# Designing a minibinder against glucosamine-6-phosphate deaminase

The target is glucosamine-6-phosphate deaminase from Mycoplasmatota.

Target sequence, possibly a single domain: MIKKNIKVFDTATEANEFLLNLVTNKIKHKLVKNLGLPTGSTPIEFYKLFANKINTEKIDVSQITTFNLDEYYRLDPKDEQSYHFFMFKHLFSKVKFKANNFPKSGKYDSQIKQAGGLDLLILGVGNNGHIAFNEPGSLKSSQTRIIDLSPETIQANSRFFKSINEVPKKAITMGIDTIFKAKQIVVLAFGPAKKKALEQFMQSTKFDPQLPISALLNHPNTIILTDQKL

Starting binder: DEDDEDDEDDEEENKKYLKLFEKAYKKLEKRAEKKDSEDIEFALYMLGIYIDSFKKNEDFDKDYVKEFADYIKRFLKEN

In silico complex, binder last:
Amino acid sequence: MIKKNIKVFDTATEANEFLLNLVTNKIKHKLVKNLGLPTGSTPIEFYKLFANKINTEKIDVSQITTFNLDEYYRLDPKDEQSYHFFMFKHLFSKVKFKANNFPKSGKYDSQIKQAGGLDLLILGVGNNGHIAFNEPGSLKSSQTRIIDLSPETIQANSRFFKSINEVPKKAITMGIDTIFKAKQIVVLAFGPAKKKALEQFMQSTKFDPQLPISALLNHPNTIILTDQKL
Amino acid sequence: DEDDEDDEDDEEENKKYLKLFEKAYKKLEKRAEKKDSEDIEFALYMLGIYIDSFKKNEDFDKDYVKEFADYIKRFLKEN
Repeated sequence: MIKKNIKVFDTATEANEFLLNLVTNKIKHKLVKNLGLPTGSTPIEFYKLFANKINTEKIDVSQITTFNLDEYYRLDPKDEQSYHFFMFKHLFSKVKFKANNFPKSGKYDSQIKQAGGLDLLILGVGNNGHIAFNEPGSLKSSQTRIIDLSPETIQANSRFFKSINEVPKKAITMGIDTIFKAKQIVVLAFGPAKKKALEQFMQSTKFDPQLPISALLNHPNTIILTDQKL
Repeated sequence: DEDDEDDEDDEEENKKYLKLFEKAYKKLEKRAEKKDSEDIEFALYMLGIYIDSFKKNEDFDKDYVKEFADYIKRFLKEN
């Protein structure tokens, strides 16, 4: 069996320090012009370390353009639950990139291509193996598109809104094809809830639509960083 | 304090928003030089996103653009 490129660390902090050194080294060598970025709880520690290192070492990021994976469809960007707000809170208030982009339509894929493609893309992974909002059943060929959120996601998000009727029911997300075209991909998978998806990935030999992260099996430059023993 | 709201041409409405956002950006940039305010920084951040999107001719949710324009007008008066 060919071994997948998975790096296991004793702690999430050590994995985030590895990612920090990888990303900042590529930036210092001018190897990152277009940087793909995630939201959610997983990247928060990395963003703290990243902003601190950029500012203390005066790393020049003024020529780097960022591209976020997804955003809720028709959610006010000023809303505290938006990914626009998340990125401001955790990174963009602290570090000034050349431009920061979020998907607004399927034109996002052509926007990324016209920028020269993603040099580095950082992802999380869901407990069920989703990447971005590409849930089980998503096609490998999928492009940036509007998708329906699962009832489970809507229910989980309801605690952050005044009523379930105000919970976003759709998102706009990079497709699996969009993600696959990045030159380098780093997946962050921390905590015991991620272990099952990682074990399923380890057992995979080809793309399985029921495990969207399995699309990355044939990507030439993917690293998975985890604190989970496999 | 300009009477730009009398423009009835819908095709010109996007140009009116871009002009408003660029003017607001310049005003808030100057205030940010004098005051360390997270609220001003967020307004500049959101303005930058809308300005860039208009220049790239990206699709917009018209209701959110209108609400953001109203927000920015109020924000300038209060800050």

All structures and outcomes here are computed predictions, not laboratory measurements.

## Helices 2 and 3

Step 1 applies D4E and Y64R to the starting binder, our first template. Asp4 has no stable target contact, while Tyr64, on helix 3, lies along the target's Arg74 to Pro77 loop and hydrogen-bonds to its backbone. Predicted binding is essentially unchanged, and the template stays. Arg64 touches only target Arg74, so the tyrosine's hydrogen bonds appear dispensable.

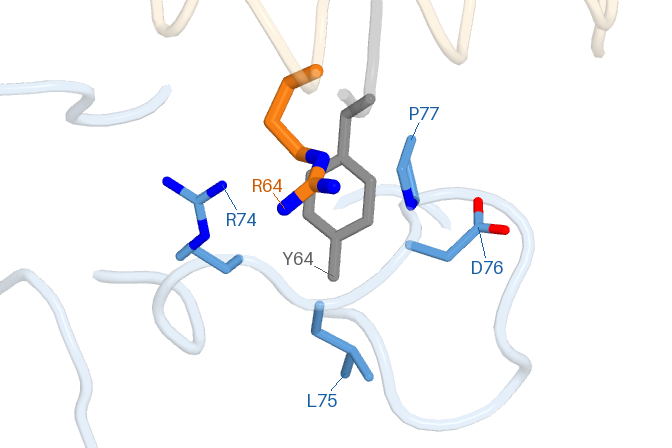
Y64R beside target Arg74, Leu75, Asp76 and Pro77, with the old side chain gray, the new one orange and target residues blue. Here and below, any dashes link polar atoms that lie close in one sampled model; some don't hold up in repeat predictions, and the text doesn't count them.

Step 2 combines D4E, K16G and I49V. Only Ile49, on helix 2, touches the target, at His84. The variant ranks far lower and cannot be placed reliably. Glycine may destabilize helix 1, but the changes are not tested separately.

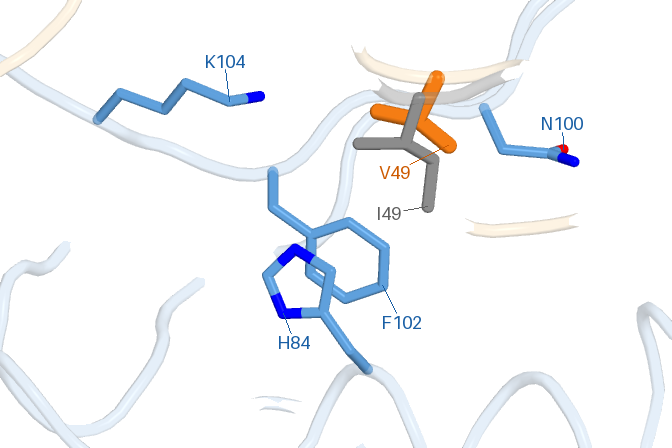
I49V with target His84, Phe102 and Lys104.

Step 3 tries F42N, Y45F and Y64W. Phe42 rests against target Lys78, Phe85 and Phe88. Tyr45 meets target His84, Phe88 and Phe92 and hydrogen-bonds to the His84 backbone, while Tyr64 lines the Arg74 loop. Predicted binding is greatly reduced, leaving no trustworthy arrangement. Putting small, polar asparagine against aromatic rings is one plausible cause.

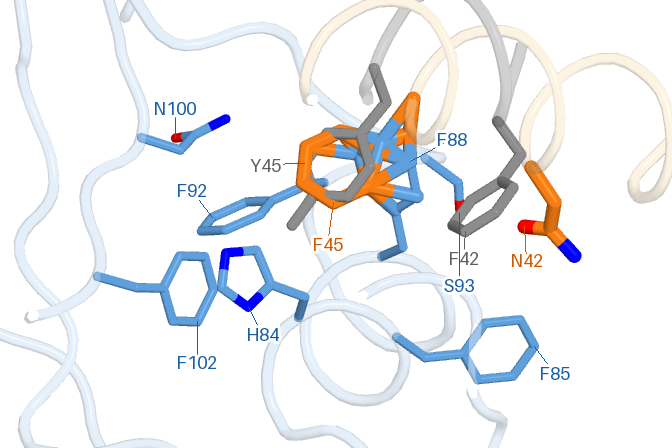
Y45F and F42N with target His84, Phe85, Phe88 and Phe92.

Step 4 makes Y45S, Y50W and Y64S. Tyr45 and Tyr64 hold the contacts just described, and Tyr50 grazes target Pro77. The set is predicted to impair binding severely, and the binder's position becomes uncertain. Serines probably cannot fill the space the rings leave.

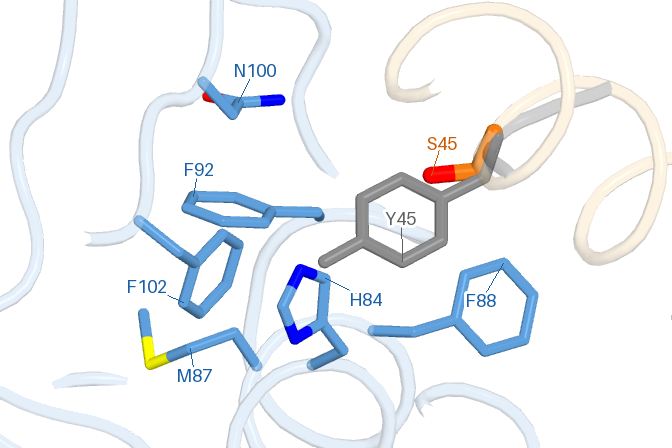
Y45S, overlaid on the template's pose, near target His84, Phe88 and Phe92.

Step 5 pairs Y45F with E58I. Tyr45 sits in the target's aromatic patch, and the binder's loop residue Glu58 forms a salt bridge with target Lys104 and a hydrogen bond with Gln111. The pair ranks much lower, with no dependable pose. Losing the hydroxyl, the charge or both could be responsible.

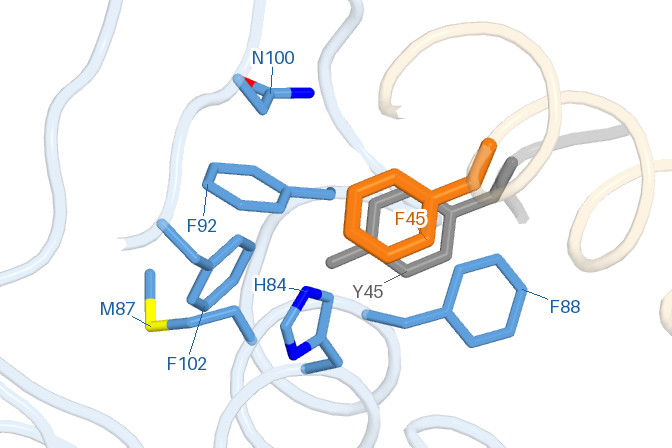
Y45F among target His84, Phe88, Phe92 and Phe102.

## Around target Asp76, Lys78 and Phe88

Step 6, still on the starting design, introduces Y25K, Y64R and Y71E. Tyr25 makes no lasting contact, Tyr64 covers the target loop containing Asp76, and Tyr71 leans on target Lys78. Predicted binding is improved, and this becomes the template.

Arg64 forms a salt bridge with target Asp76 and a hydrogen bond to the Arg74 backbone, while Glu71 pairs with target Lys78. Binder Glu67 no longer crowds the like-charged Asp76, although binder Asp59 loses its bridge to target Lys107. Better charge matching is the likely gain. Since Y64R brings no advantage in step 1, it probably does not act alone.

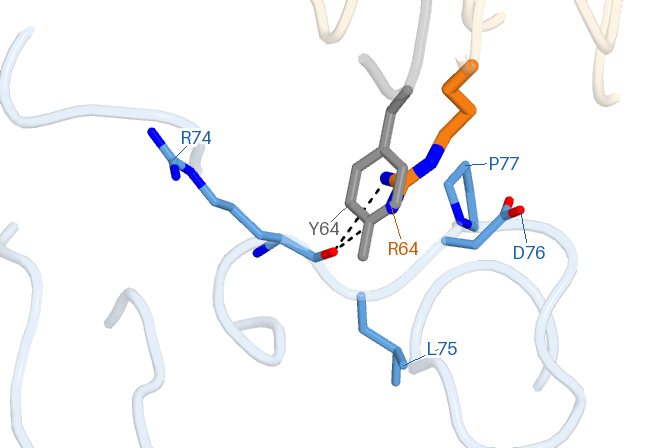
Y64R against the target loop from Arg74 to Pro77.

Step 7 makes E38D, E41D and K56Q. Both glutamates lie against target Phe88, and Lys56 hydrogen-bonds to target Asn101. The changes are predicted to be harmful. Asp41 still reaches Phe88, but Asp38 hardly does, and Gln56 only brushes target Lys104 and Lys107. The shorter side chains seem to loosen both ends of helix 2.

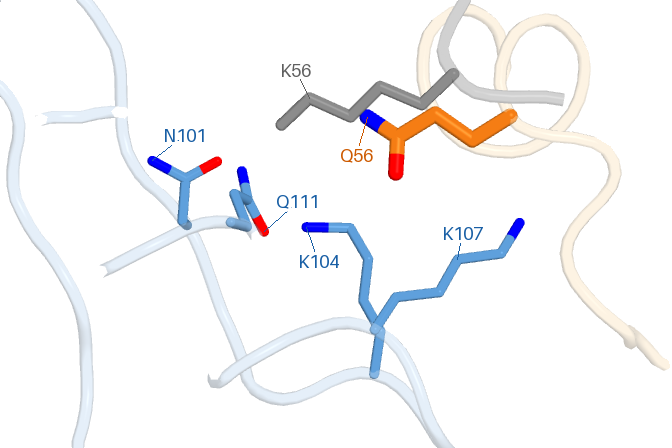
K56Q near target Asn101, Lys104, Lys107 and Gln111.

Step 8 brings E41L and M46I. Glu41 contacts target Phe88, and Met46 contacts target Pro77 and Lys78. The variant ranks higher and is carried forward. Both new residues keep those partners; binder Phe68 regains contact with Lys78, while Arg64 loses its salt bridge. Leucine plausibly suits an aromatic neighbor better than a carboxylate does, and isoleucine is less flexible than methionine.

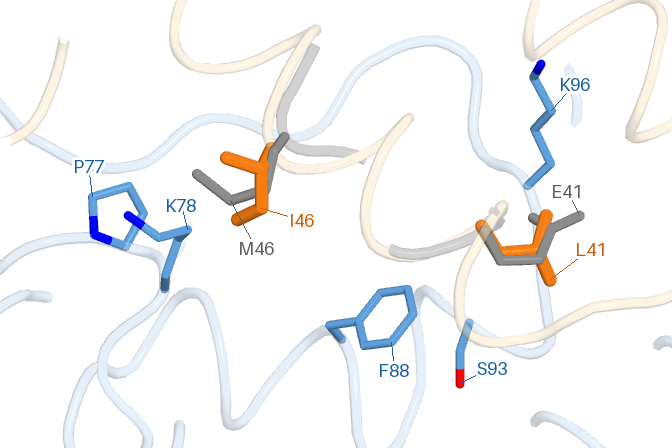
M46I and E41L with target Pro77, Lys78 and Phe88.

Step 9 tests F42Q, R64W and F68Y. Phe42 spans target Lys78, Phe85 and Phe88, Arg64 holds target Arg74 and Asp76, and Phe68 touches Lys78. Predicted binding is sharply reduced. Gln42 retains only Phe88, and binder Ile46 leaves target Pro77. Trp64 lies on the loop without a hydrogen bond, and Tyr68 keeps Lys78. Thinner packing around position 42 is a likely contributor.

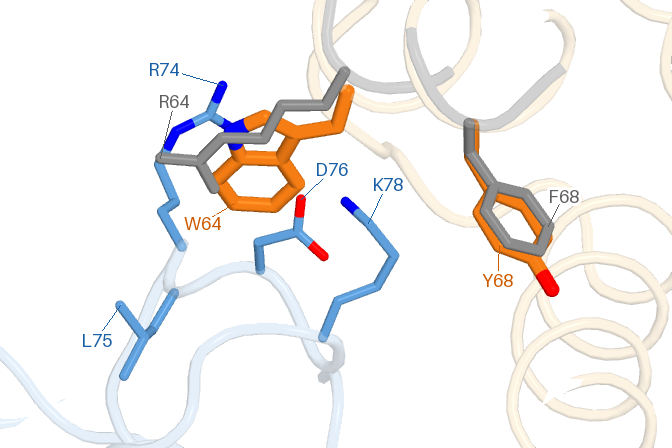
R64W and F68Y beside target Arg74, Leu75, Asp76 and Lys78.

Step 10 applies L41V, F42Y and Y50F. Leu41 and Phe42 share target Phe88, and Tyr50 now rests on target Pro77. The combination is predicted to be very harmful, and no reliable complex emerges. The site around position 42 may not accommodate a hydroxyl, though either other change could matter.

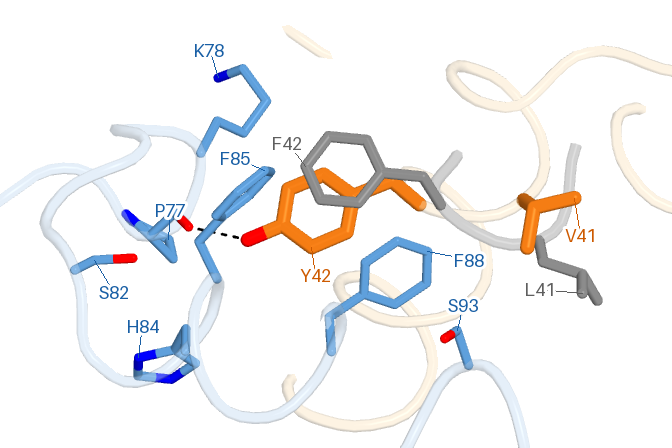
F42Y and L41V near target Lys78, Phe85 and Phe88.

Step 11 combines F42V, Y45M and D59E. The two rings cover the target's aromatic patch, whereas Asp59 now has no regular partner. This design ranks far below the template, with its placement unresolved. Valine and methionine probably cannot reproduce the broad, flat contact of the rings.

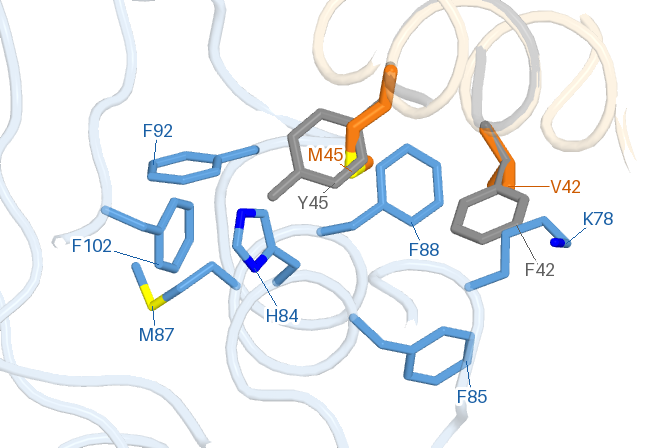
Y45M and F42V, overlaid on the template's pose, with target His84, Phe85, Phe88 and Phe92.

## Around target His84 and Lys104

Step 12 makes I49V and D70K. Ile49 touches target Pro77 and His84, and Asp70 has no persistent contact. The pair is predicted to be helpful and enters the template. Val49 keeps both partners, Lys70 gains none, and binder Arg64 recovers its bridge to target Asp76. The contacts do not reveal which change helps. Valine is evidently tolerated here, which casts more suspicion on K16G in step 2.

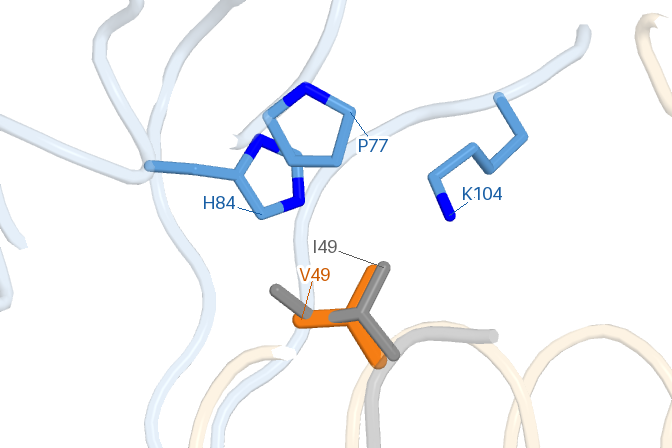
I49V with target Pro77, His84 and Lys104.

Step 13 tries V49T and E58K. Val49 sits against target Pro77 and His84, and Glu58 pairs with target Lys104. Predicted binding is reduced. Thr49 keeps the packing and adds a backbone hydrogen bond to Lys104, but Lys58 finds no partner and binder Lys56 lets go of target Asn101. Reversing a charge beside the target's lysines is the likelier cause.

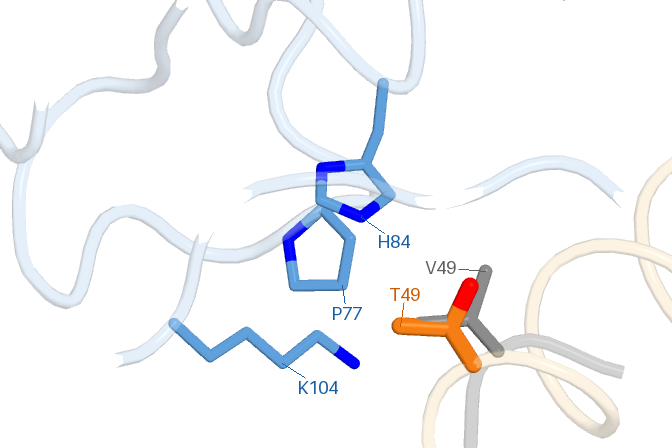
V49T beside target Pro77, His84 and Lys104.

Step 14 introduces F42H, I46A and V49I, at positions that together cover target Pro77, Lys78, His84, Phe85 and Phe88. These changes are predicted to impair binding greatly. The binder docks differently: His42 leaves Phe88, touches target Glu80 and Phe85, and hydrogen-bonds to the Lys78 backbone. Ala46 loses Pro77, and Ile49 loses His84. A smaller, more polar center may no longer hold helix 2 in place.

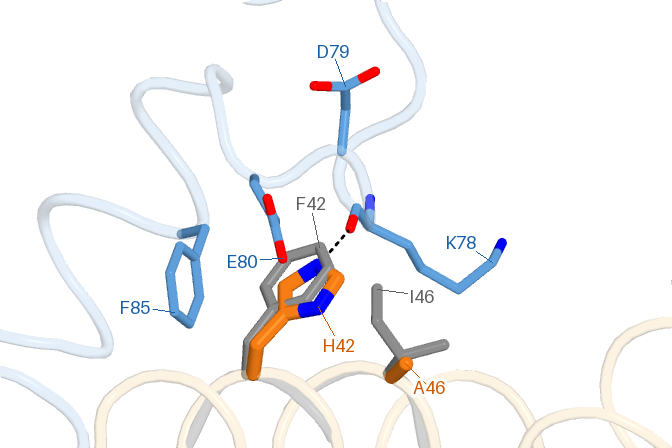
F42H and I46A, with the old binder overlaid on the new pose, near target Lys78, Glu80 and Phe85.

Step 15 applies L44I, Y45F and S53D. Leu44 has no stable contact, Tyr45 occupies the aromatic patch and bonds to the target's His84 backbone, and Ser53 hydrogen-bonds to target Lys104. The variant ranks higher and becomes the template.

Ile44 stays out of contact. Phe45 gives up the hydrogen bond but adds target Phe102, and Asp53 takes over the Lys104 salt bridge from binder Glu58. Binder Lys56 and Asn57 gain backbone hydrogen bonds with target Lys107. The hydroxyl at 45 is thus dispensable here, suggesting that the losses in steps 3 and 5 depend on the accompanying changes or the earlier template.

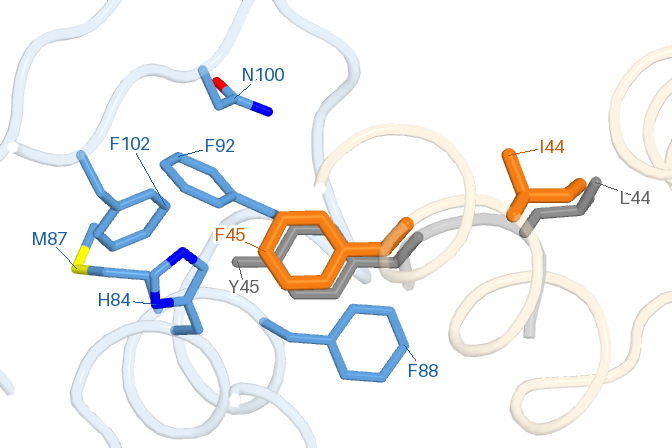
Y45F and L44I with target His84, Phe88, Phe92 and Phe102.

## The whole interface

The best design carries Y25K, E41L, L44I, Y45F, M46I, I49V, S53D, Y64R, D70K and Y71E, and its predicted binding is greatly improved over the start.

Final binder: DEDDEDDEDDEEENKKYLKLFEKAKKKLEKRAEKKDSEDILFAIFILGVYIDDFKKNEDFDKDRVKEFAKEIKRFLKEN

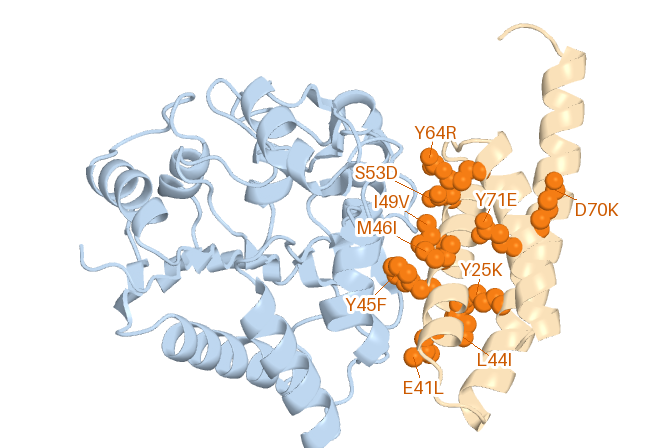
The final complex, with the target pale blue, the binder pale orange and side chains that differ from the start as orange spheres.

The predictions favor a hydrophobic face on binder helix 2. Phe42 and an aromatic ring at 45 cover the target patch of His84, Phe85, Phe88, Phe92 and Phe102. Aliphatic residues flank them, with Leu41 on target Phe88, and Ile46 and Val49 around target Pro77.

At the rim, they favor complementary charges: Arg64 for target Asp76, Glu71 for target Lys78, and acids at 53 and 58 near target Lys104. The long side chains of binder Glu38 and Lys56 reach target Phe88 and Asn101, respectively.

They disfavor replacing Phe42, removing the ring at 45, giving up the acid at 58 and, more tentatively, putting glycine in helix 1. Each preference is inferred from changes made in combination.